Q: Which surface of the target does this nanobody cover? The target is an acylphosphatase from Bacteroidota.

Target sequence: MEQTISITISGLVQGVYYRHSTKEKALELGISGVVKNLPDGNVHILATGTADQLDELVHWCKQGPPHAKVKSVDVENLERQVFMSFVIQRS

Starting nanobody: EVQLVESGGGLVQPGGSLRLSCAASGFSISRYTYIGWVRRAPGKGEELVARIYPGDGSTSYADSVKGRFTISADISKNTAYLQMNSLRVEDTAVYYCARLIEVLYDGGYEIAYWGQGTLVTVSS

Predicted complex (target, then binder):
């Protein structure tokens, strides 16, 4: 039973390997989706997986990689979307 | 479309009780979601009076309402409630249901969505 969530991470989260670390974590968990930097300085993730997989990803996002300083992690449930893998999106 | 619709406000005498409801639509309150009640009174700023994380049922309250107000959630109805007992004149305010974002640095909050508000007037 897979679901899709949007995760918006604020704080000192760009330029600290957040996107690359997210991809590594997502692939470890078996999660598909995309991660990108937003113009406002936030990081945004679309993630599809099981409830347990997504809970683990959200928990990880609160810490992030060692040099990140996470202010908030805002999660919204979305209609289910299908992704072939987990990728970093540049735009 | 995300909506928070409050109801249950009204006029009540000091010592009385009211129950506010907040029906959520466009998102589920069951996971990843903090719901709070914020009030605004004339001459005062915003006060977060109660907060619940429906996912595990944990709650917190402002000192001004502890022991008198109880926040709860019914996940099956996608609705949060605020039971207000032993009401005082100083509880008079517009009460807003809000979806909250926790600020991890200091335990504060930001408001992602506001409801329209429901007026509570406590007067003899």
């Amino acid at each position: 039973m897979e679901q899709t969530i949007s995760i918006t991470i604020s704080g000192l989260v760009q330029g600290v390997y957040y996107r690359h670390s997210t991809k590594e974590k997502a692939l470890e968990l078996g999660i598909s989706g995309v991660v990108k930097n937003l113009p406002d300085g936030n990081v945004h993730i679309l993630a599809t997986g099981t409830a347990d997989q997504l809970d683990e990803l959200v928990h990880w996002c609160k810490q992030g990689p060692p040099h990140a300083k996470v202010k908030s992690v805002d999660v919204e449930n979305l209609e289910r979307q299908v992704f072939m893998s987990f990728v970093i999106q540049r735009s | 479309e995300v909506q928070l619709v409050e109801s249950g406000g009204g006029l009540v005498q000091p010592g009385g009780s009211l129950r506010l409801s907040c029906a959520a639509s466009g998102f589920s309150i069951s996971r990843y979601t903090y719901i709070g009640w914020v009030r605004r009174a004339p001459g005062k700023g915003e006060e977060l009076v109660a907060r619940i994380y429906p996912g595990d049922g944990s709650t917190s309250y402002a000192d001004s309402v502890k022991g008198r107000f109880t926040i709860s959630a019914d996940i099956s109805k996608n609705t949060a409630y605020l039971q207000m007992n032993s009401l005082r004149v100083e509880d008079t305010a517009v009460y807003y249901c809000a979806r909250l974002i926790e600020v991890l640095y200091d335990g504060g909050y930001e408001i992602a969505y506001w409801g329209q508000g429901t007026l509570v007037t406590v007067s003899s």

A: It covers one side of a helix, including target D55, V58 and K62, and the neighbouring loop and strand from K69 to E76. The binder's CDR1 faces the helix, while CDR3 lies mostly along the strand. Numbering is sequential along each chain, not by an antibody scheme. All structures here are computer models, and all binding outcomes are predictions drawn from them, not measurements.

Q: The starting nanobody is the parent sequence until a candidate beats it. What would you anticipate from R31F in the binder?

A: Essentially no change in predicted binding. This CDR1 position gives up a salt bridge with target D55, and the ring settles against target I5, E76 and N77. The new packing may offset the lost charge pair. The parent sequence keeps R31.

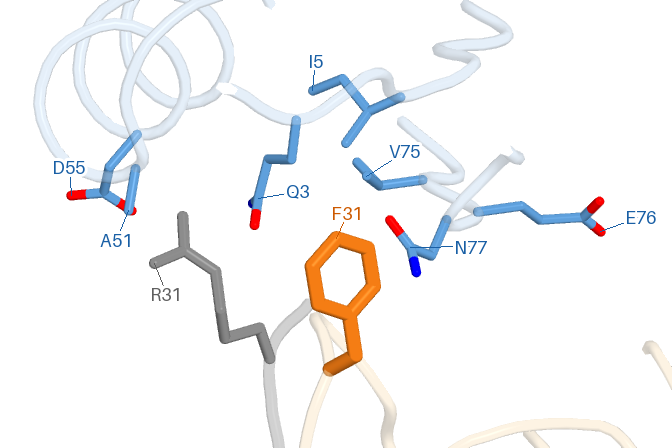
R31F near target I5, D55, E76 and N77, with the old side chain gray, the new one orange and target residues blue. In every panel, a dashed line is a polar contact in that particular model; a bond that most other predictions lack is treated as absent in the text.

Q: Does Y32H/Y105Q sacrifice predicted binding strength?

A: Yes, it does. In CDR1, H32 keeps the hydrogen bond to target D55 and the packing against V58 and V75. In CDR3, Q105 only grazes target K69, V70 and K71, where tyrosine bonds to the K69 backbone and lies against the other two. Binder Y113 also loses its hydrogen bond to target E76. The contacts point toward position 105, but neither substitution is isolated.

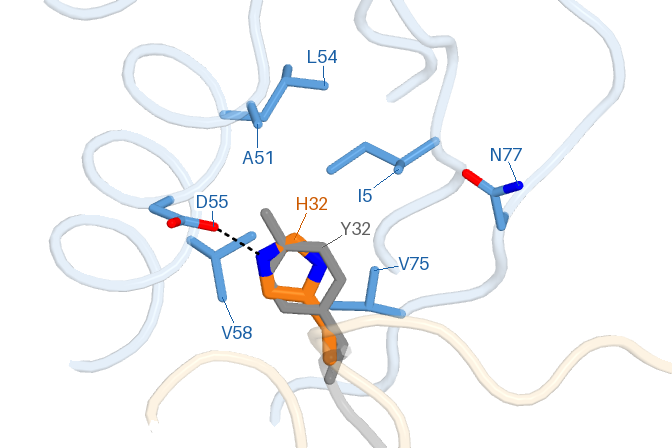
Y32H beside target D55, V58 and V75.

Q: Characterise the effect of V103T/Y113F on binding.

A: Unfavourable: modelled binding suffers. In CDR3, T103 rests against target K71 as valine does, but F113 lacks the hydroxyl that bonds to target E76 and finds no lasting contact. That loss may contribute, as may the added polarity at 103. A new hydrogen bond from binder Y105 to the target V70 backbone does not rescue the candidate.

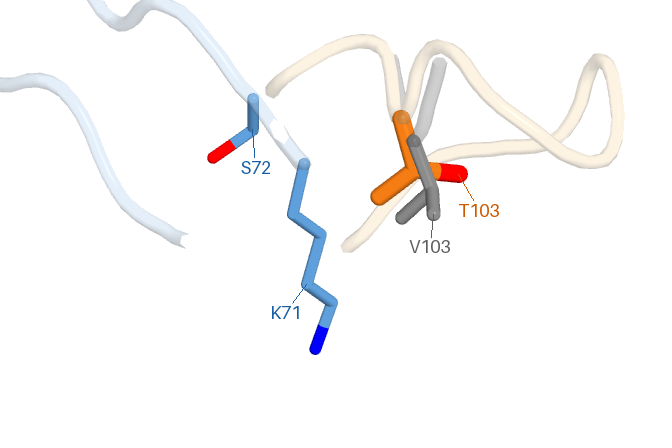
V103T beside target K71 and S72.

Q: If you tried I101Y, what outcome would you expect?

A: A large predicted decline. I101 in CDR3 sits against target D74, and the tyrosine candidate cannot be placed reliably on the target. The ring may be too bulky here, though there are no dependable contacts to confirm that.

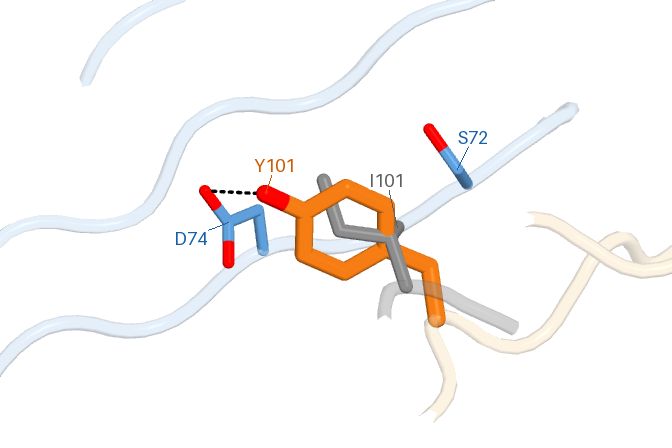
I101Y beside target S72 and D74.

Q: Is E110A expected to cost binding strength?

A: Yes, a great deal in the prediction. E110 in CDR3 forms a salt bridge with target K71, which alanine cannot make, and the candidate has no trustworthy binding position. The charge pair probably helps hold the loop against the strand.

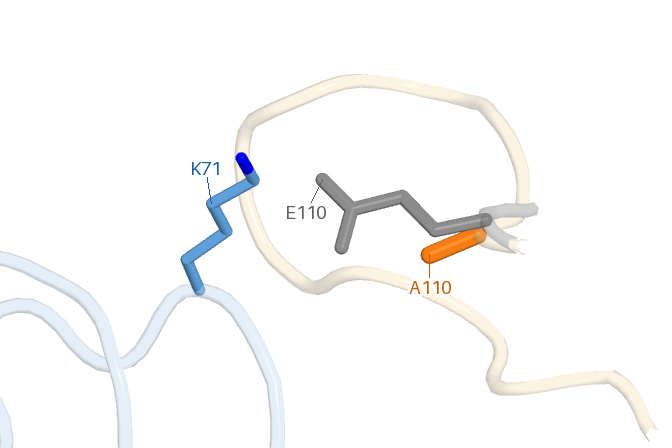
E110A, laid onto the parent's pose, near target K71.

Q: How would you describe the effect of V103Q?

A: Unfavourable: predicted binding weakens. Valine presses against target K71, whereas glutamine hardly meets it. A compact nonpolar group seems to suit the hydrocarbon stem of that lysine better than a flexible polar one.

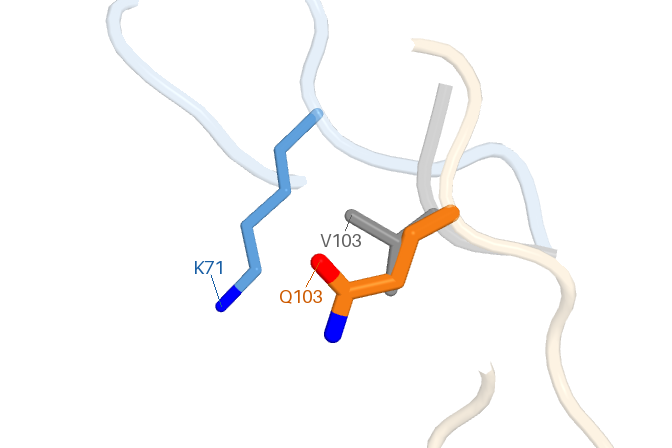
V103Q next to target K71.

Q: What would you anticipate for Y32V?

A: A steep decline in computed binding. Tyrosine hydrogen-bonds to target D55 and covers V58 and V75, but with valine the arrangement of the complex is uncertain. Valine has no hydroxyl and is probably too short to reach across helix and strand.

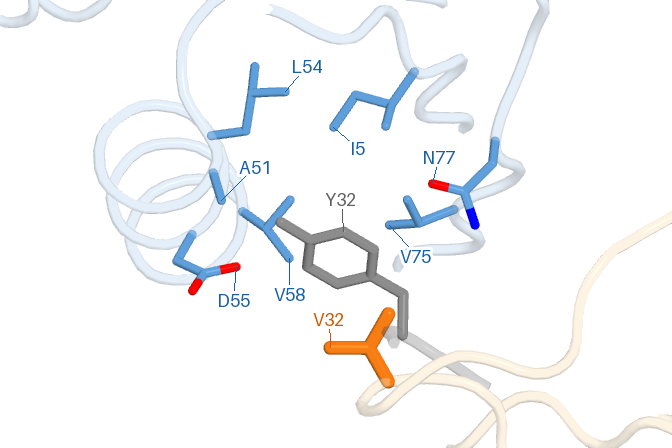
Y32V, laid onto the parent's pose, near target D55, V58 and V75.

Q: Does R31Y/L104V give up any modelled binding strength?

A: Yes, the predicted loss is large, and no reliable complex emerges. The candidate removes the arginine that pairs with target D55. It also shortens L104 in CDR3, which in the parent nestles among target K62, V70, K71 and S72 and shares a backbone hydrogen bond with K71. Since R31F is tolerated, L104V is the likelier cause, but that is an inference.

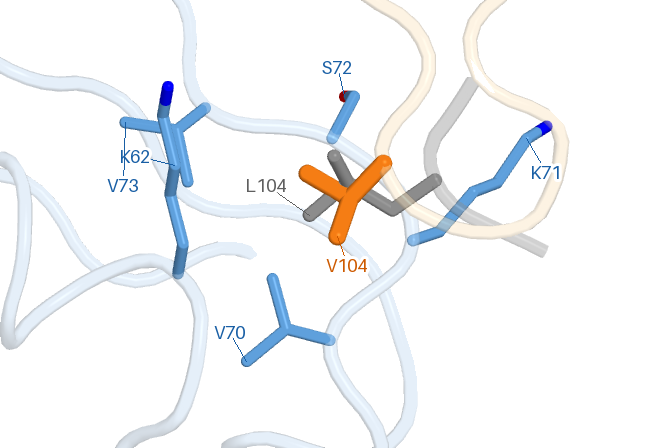
L104V among target K62, V70, K71 and S72.

Q: Characterise what Y32L does to binding.

A: Unfavourable: computed binding suffers. Leucine keeps the contact with target V75 but loses those with D55 and V58, while binder S30 gains a hydrogen bond to target N77. The setback is milder than with valine, perhaps because leucine reaches farther.

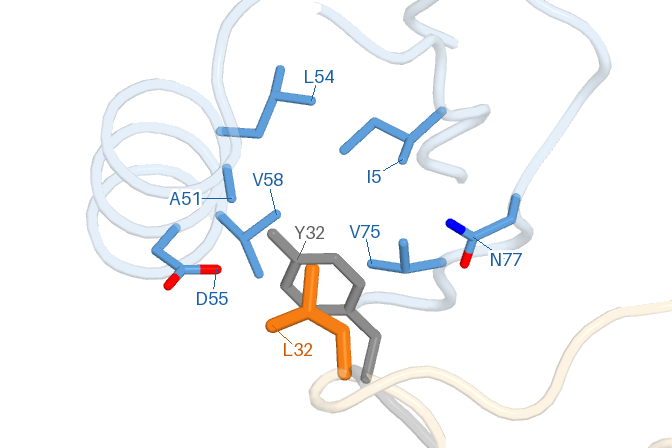
Y32L facing target D55, V58, V75 and N77.

Q: If you tried S28H, what would follow?

A: A predicted improvement, and this candidate becomes the parent sequence. The contacts at this CDR1 position do not explain it: serine only brushes target N77, and histidine has no consistent partner. Elsewhere, binder S30 bonds to target N77 and binder Y32 reaches target I5, while binder Y113 loses its bond to target E76. The benefit may come indirectly, through how the loop sits.

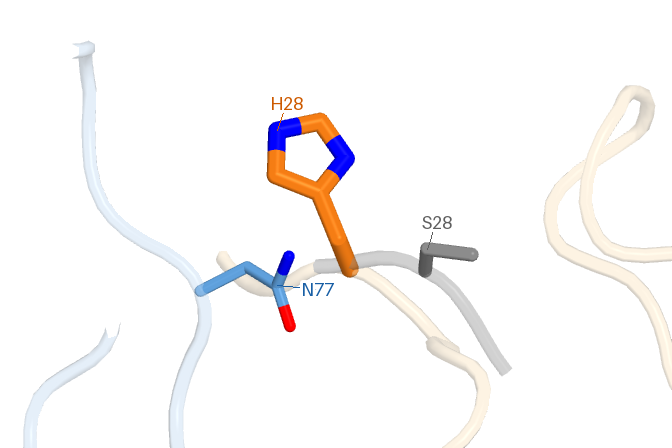
S28H near target N77.

Q: Does Y32W sacrifice predicted strength?

A: No, predicted strength improves, and W32 joins H28 in the parent sequence. Tryptophan keeps a hydrogen bond to target D55 and the packing against I5, D55, V58 and V75. It gives up a bond to the D55 backbone but adds target Q3, A51, L54 and N77, so the larger ring appears to fill the space between helix and strands more fully. Binder R31 also gains contact with target A51, and binder E102 forms a salt bridge with target K62.

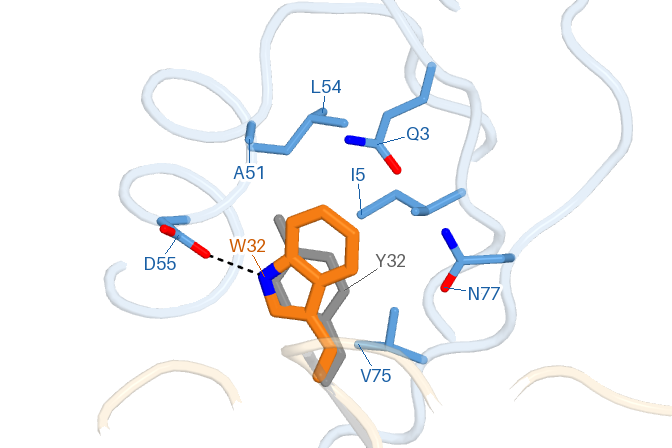
Y32W among target Q3, I5, A51, L54, D55, V75 and N77.

Q: How does R31K/Y105L affect binding?

A: Very unfavourably: modelled binding falls sharply. K31 keeps the salt bridge with target D55, but both it and binder W32 lose touch with target A51. L105 only skims target V70 and K71, where tyrosine lies against them. Packing thins in two places, and this candidate alone cannot apportion the cost.

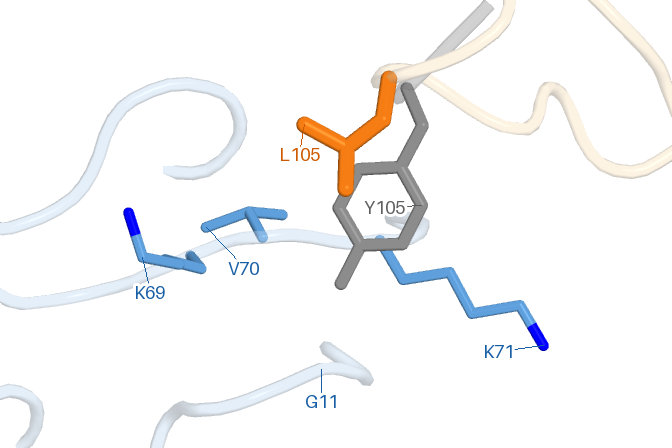
Y105L near target G11, K69, V70 and K71.

Q: What would you expect from R31K alone?

A: A predicted decline. The salt bridge with target D55 survives, but binder positions 31 and 32 again lose target A51. Binder E102 also loses its pairing with target K62, although binder L104 gains target S72. Charge alone apparently does not replace arginine's packing. The heavier loss with R31K/Y105L suggests that Y105L carries its own cost.

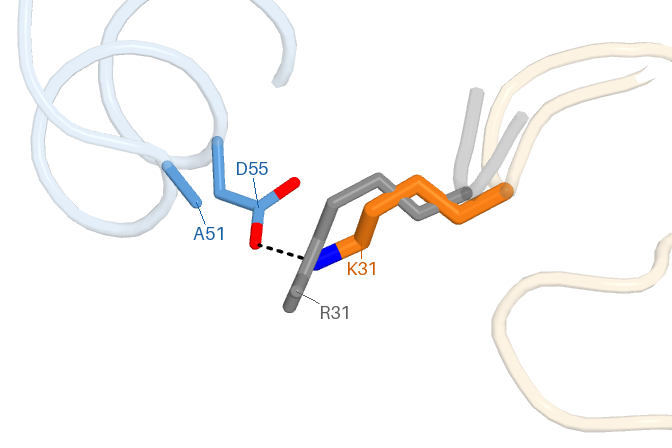
R31K beside target A51 and D55.

Q: Is R99K/Y105W predicted to weaken binding?

A: No, computed binding strengthens, and both substitutions enter the parent sequence. In CDR3, K99 retains arginine's salt bridge with target D74 and its bond to the V75 backbone, and adds a salt bridge with E76. W105 extends the packing from target V70 and K71 to G11 and K69, and bonds to the V70 backbone. Binder Y113 regains its bond to target E76. Both the extra charge pairing and the broader ring plausibly help, but their shares cannot be separated.

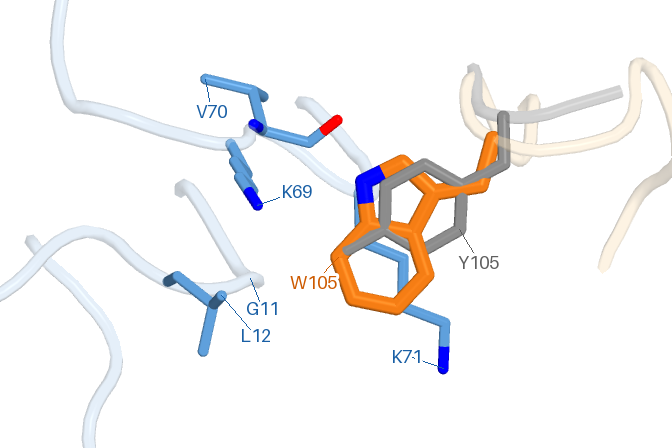
Y105W beside target G11, L12, K69, V70 and K71.

Q: Characterise the effect of Y34R.

A: Neutral: predicted binding is about the same. Y34 in CDR1 hydrogen-bonds to target K62, and arginine instead puts a positive charge near that lysine. The contacts do not explain why this is tolerated, though two flexible side chains may be able to ease the repulsion. The parent sequence keeps Y34.

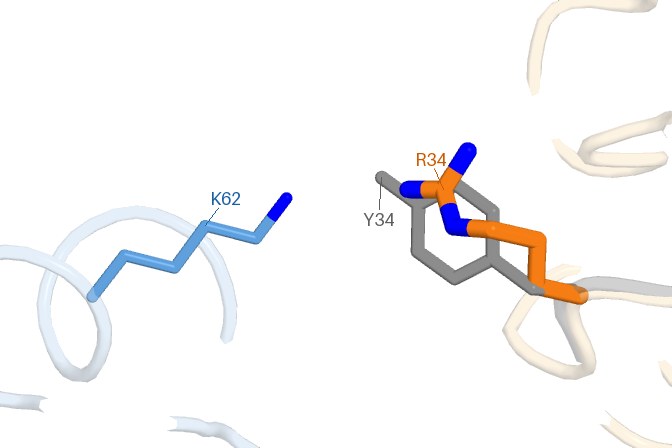
Y34R near target K62.

Q: What outcome would you anticipate for Y53R/I101T?

A: A large decline in modelled binding. Y53 in CDR2 scarcely meets target V58, and arginine there brings a like charge close to target K62. T101 only grazes target S72 and D74, losing isoleucine's packing against D74. Binder R31 and W32 lose target A51, and binder K99 loses its bond to the target V75 backbone, though binder L104 gains target S72. Repulsion, poorer packing or both could be responsible.

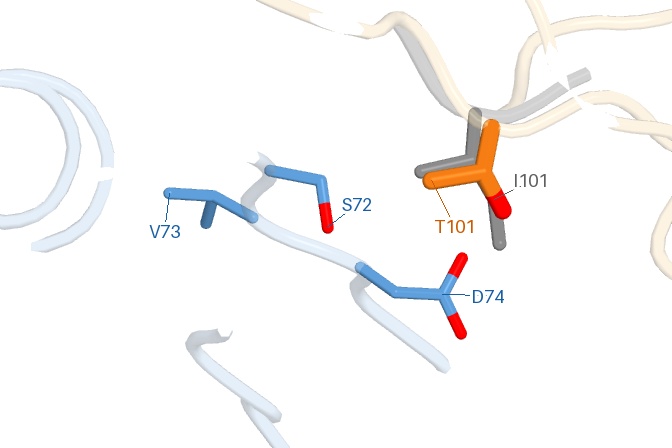
I101T beside target S72, V73 and D74.

Q: Does W32L sacrifice computed binding strength?

A: Yes, the predicted loss is severe. Leucine still touches target D55, V58 and V75, but loses Q3, I5, A51, L54, N77 and the hydrogen bond to D55. Binder R31 loses target A51 as well. Hydrophobic character alone seems insufficient at a site that accommodates a broad ring.

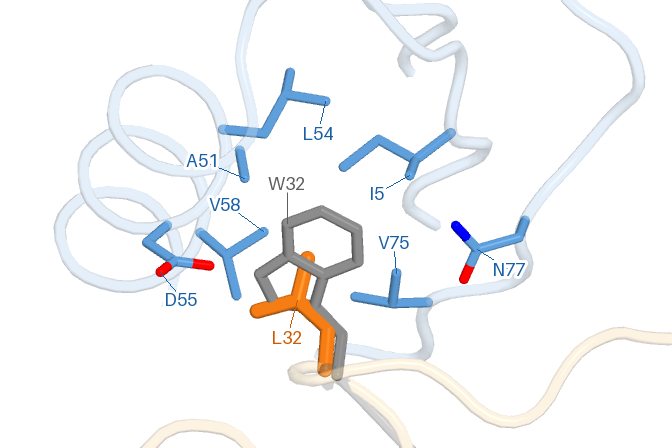
W32L among target I5, A51, L54, D55, V58 and V75.

Q: How would you characterise W32Y?

A: Unfavourable: predicted binding suffers, though less than with leucine. Tyrosine bonds to target D55 and its backbone and covers I5, V58 and V75, but misses Q3, A51, L54 and N77. Binder S30 picks up packing against target N77, while binder R31 loses target A51 and binder K99 loses its bond to target V75. This reversal supports the idea that tryptophan's extra surface matters.

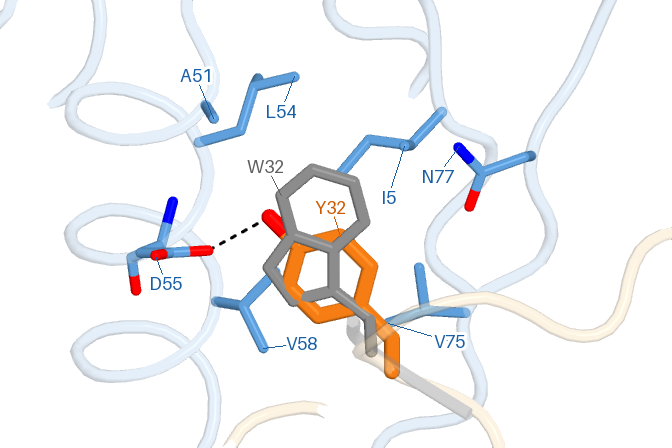
W32Y among target I5, A51, L54, D55, V58 and V75.

Q: If you tried I101Y/E102H, what would you expect?

A: A large predicted decline. Y101 touches target S72 as well as D74, while neighbouring position 102 exchanges faint contacts with target K62, K71 and S72 for a faint one with V73. Binder W32 loses target A51 and N77, and binder K99 loses its bond to the target V75 backbone. I101Y alone also fares badly in an earlier parent, so the ring may be displacing the binder. The part played by E102H is unresolved.

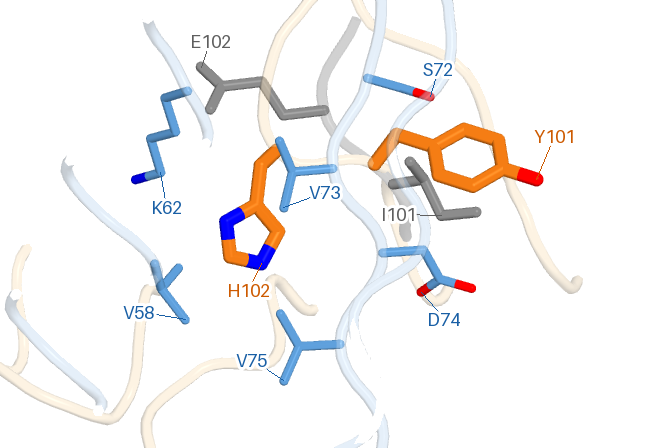
I101Y/E102H near target K62, S72, V73 and D74.

Q: Which candidate comes out best overall?

A: The one carrying S28H/Y32W/R99K/Y105W. It is predicted to bind far better than the starting nanobody, and its interface is modelled with confidence.

Its sequence: EVQLVESGGGLVQPGGSLRLSCAASGFHISRWTYIGWVRRAPGKGEELVARIYPGDGSTSYADSVKGRFTISADISKNTAYLQMNSLRVEDTAVYYCAKLIEVLWDGGYEIAYWGQGTLVTVSS

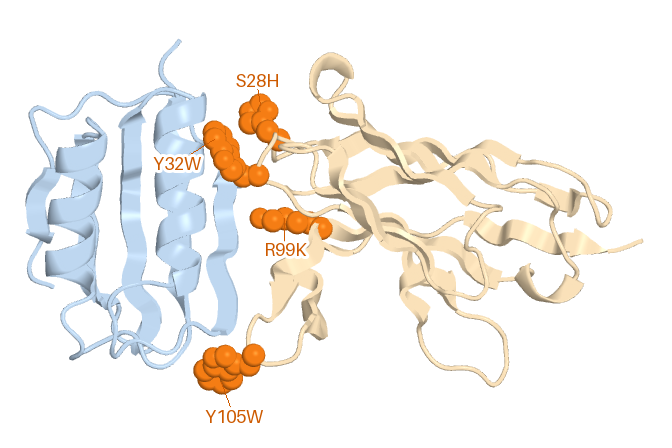
The whole final complex, with the target pale blue, the binder pale orange and the S28H/Y32W/R99K/Y105W side chains as orange spheres.

Q: What does this target want from a binder?

A: The predictions favour a broad aromatic ring that can donate a hydrogen bond at binder position 32, between the target's helix and strands. Tryptophan does best there. They also favour a large ring at 105, over target G11 and K69 to K71, although W105 is assessed only together with K99.

Around those rings they favour complementary charges: binder R31 with target D55, binder K99 with target D74 and E76, and binder E110 with target K71. Aliphatic I101, V103 and L104 line the target strand, and the hydroxyl of binder Y113 reaches target E76, though the evidence for 104 and 113 comes from paired substitutions. Binder H28 is favoured for less clear reasons.

The predictions argue against aliphatic residues at 32, smaller side chains at 105, tyrosine at 101, polar residues at 103 and removing the acid at 110. Even a swap that preserves charge, such as R31K, can lower predicted binding, apparently because the packing around a salt bridge counts too.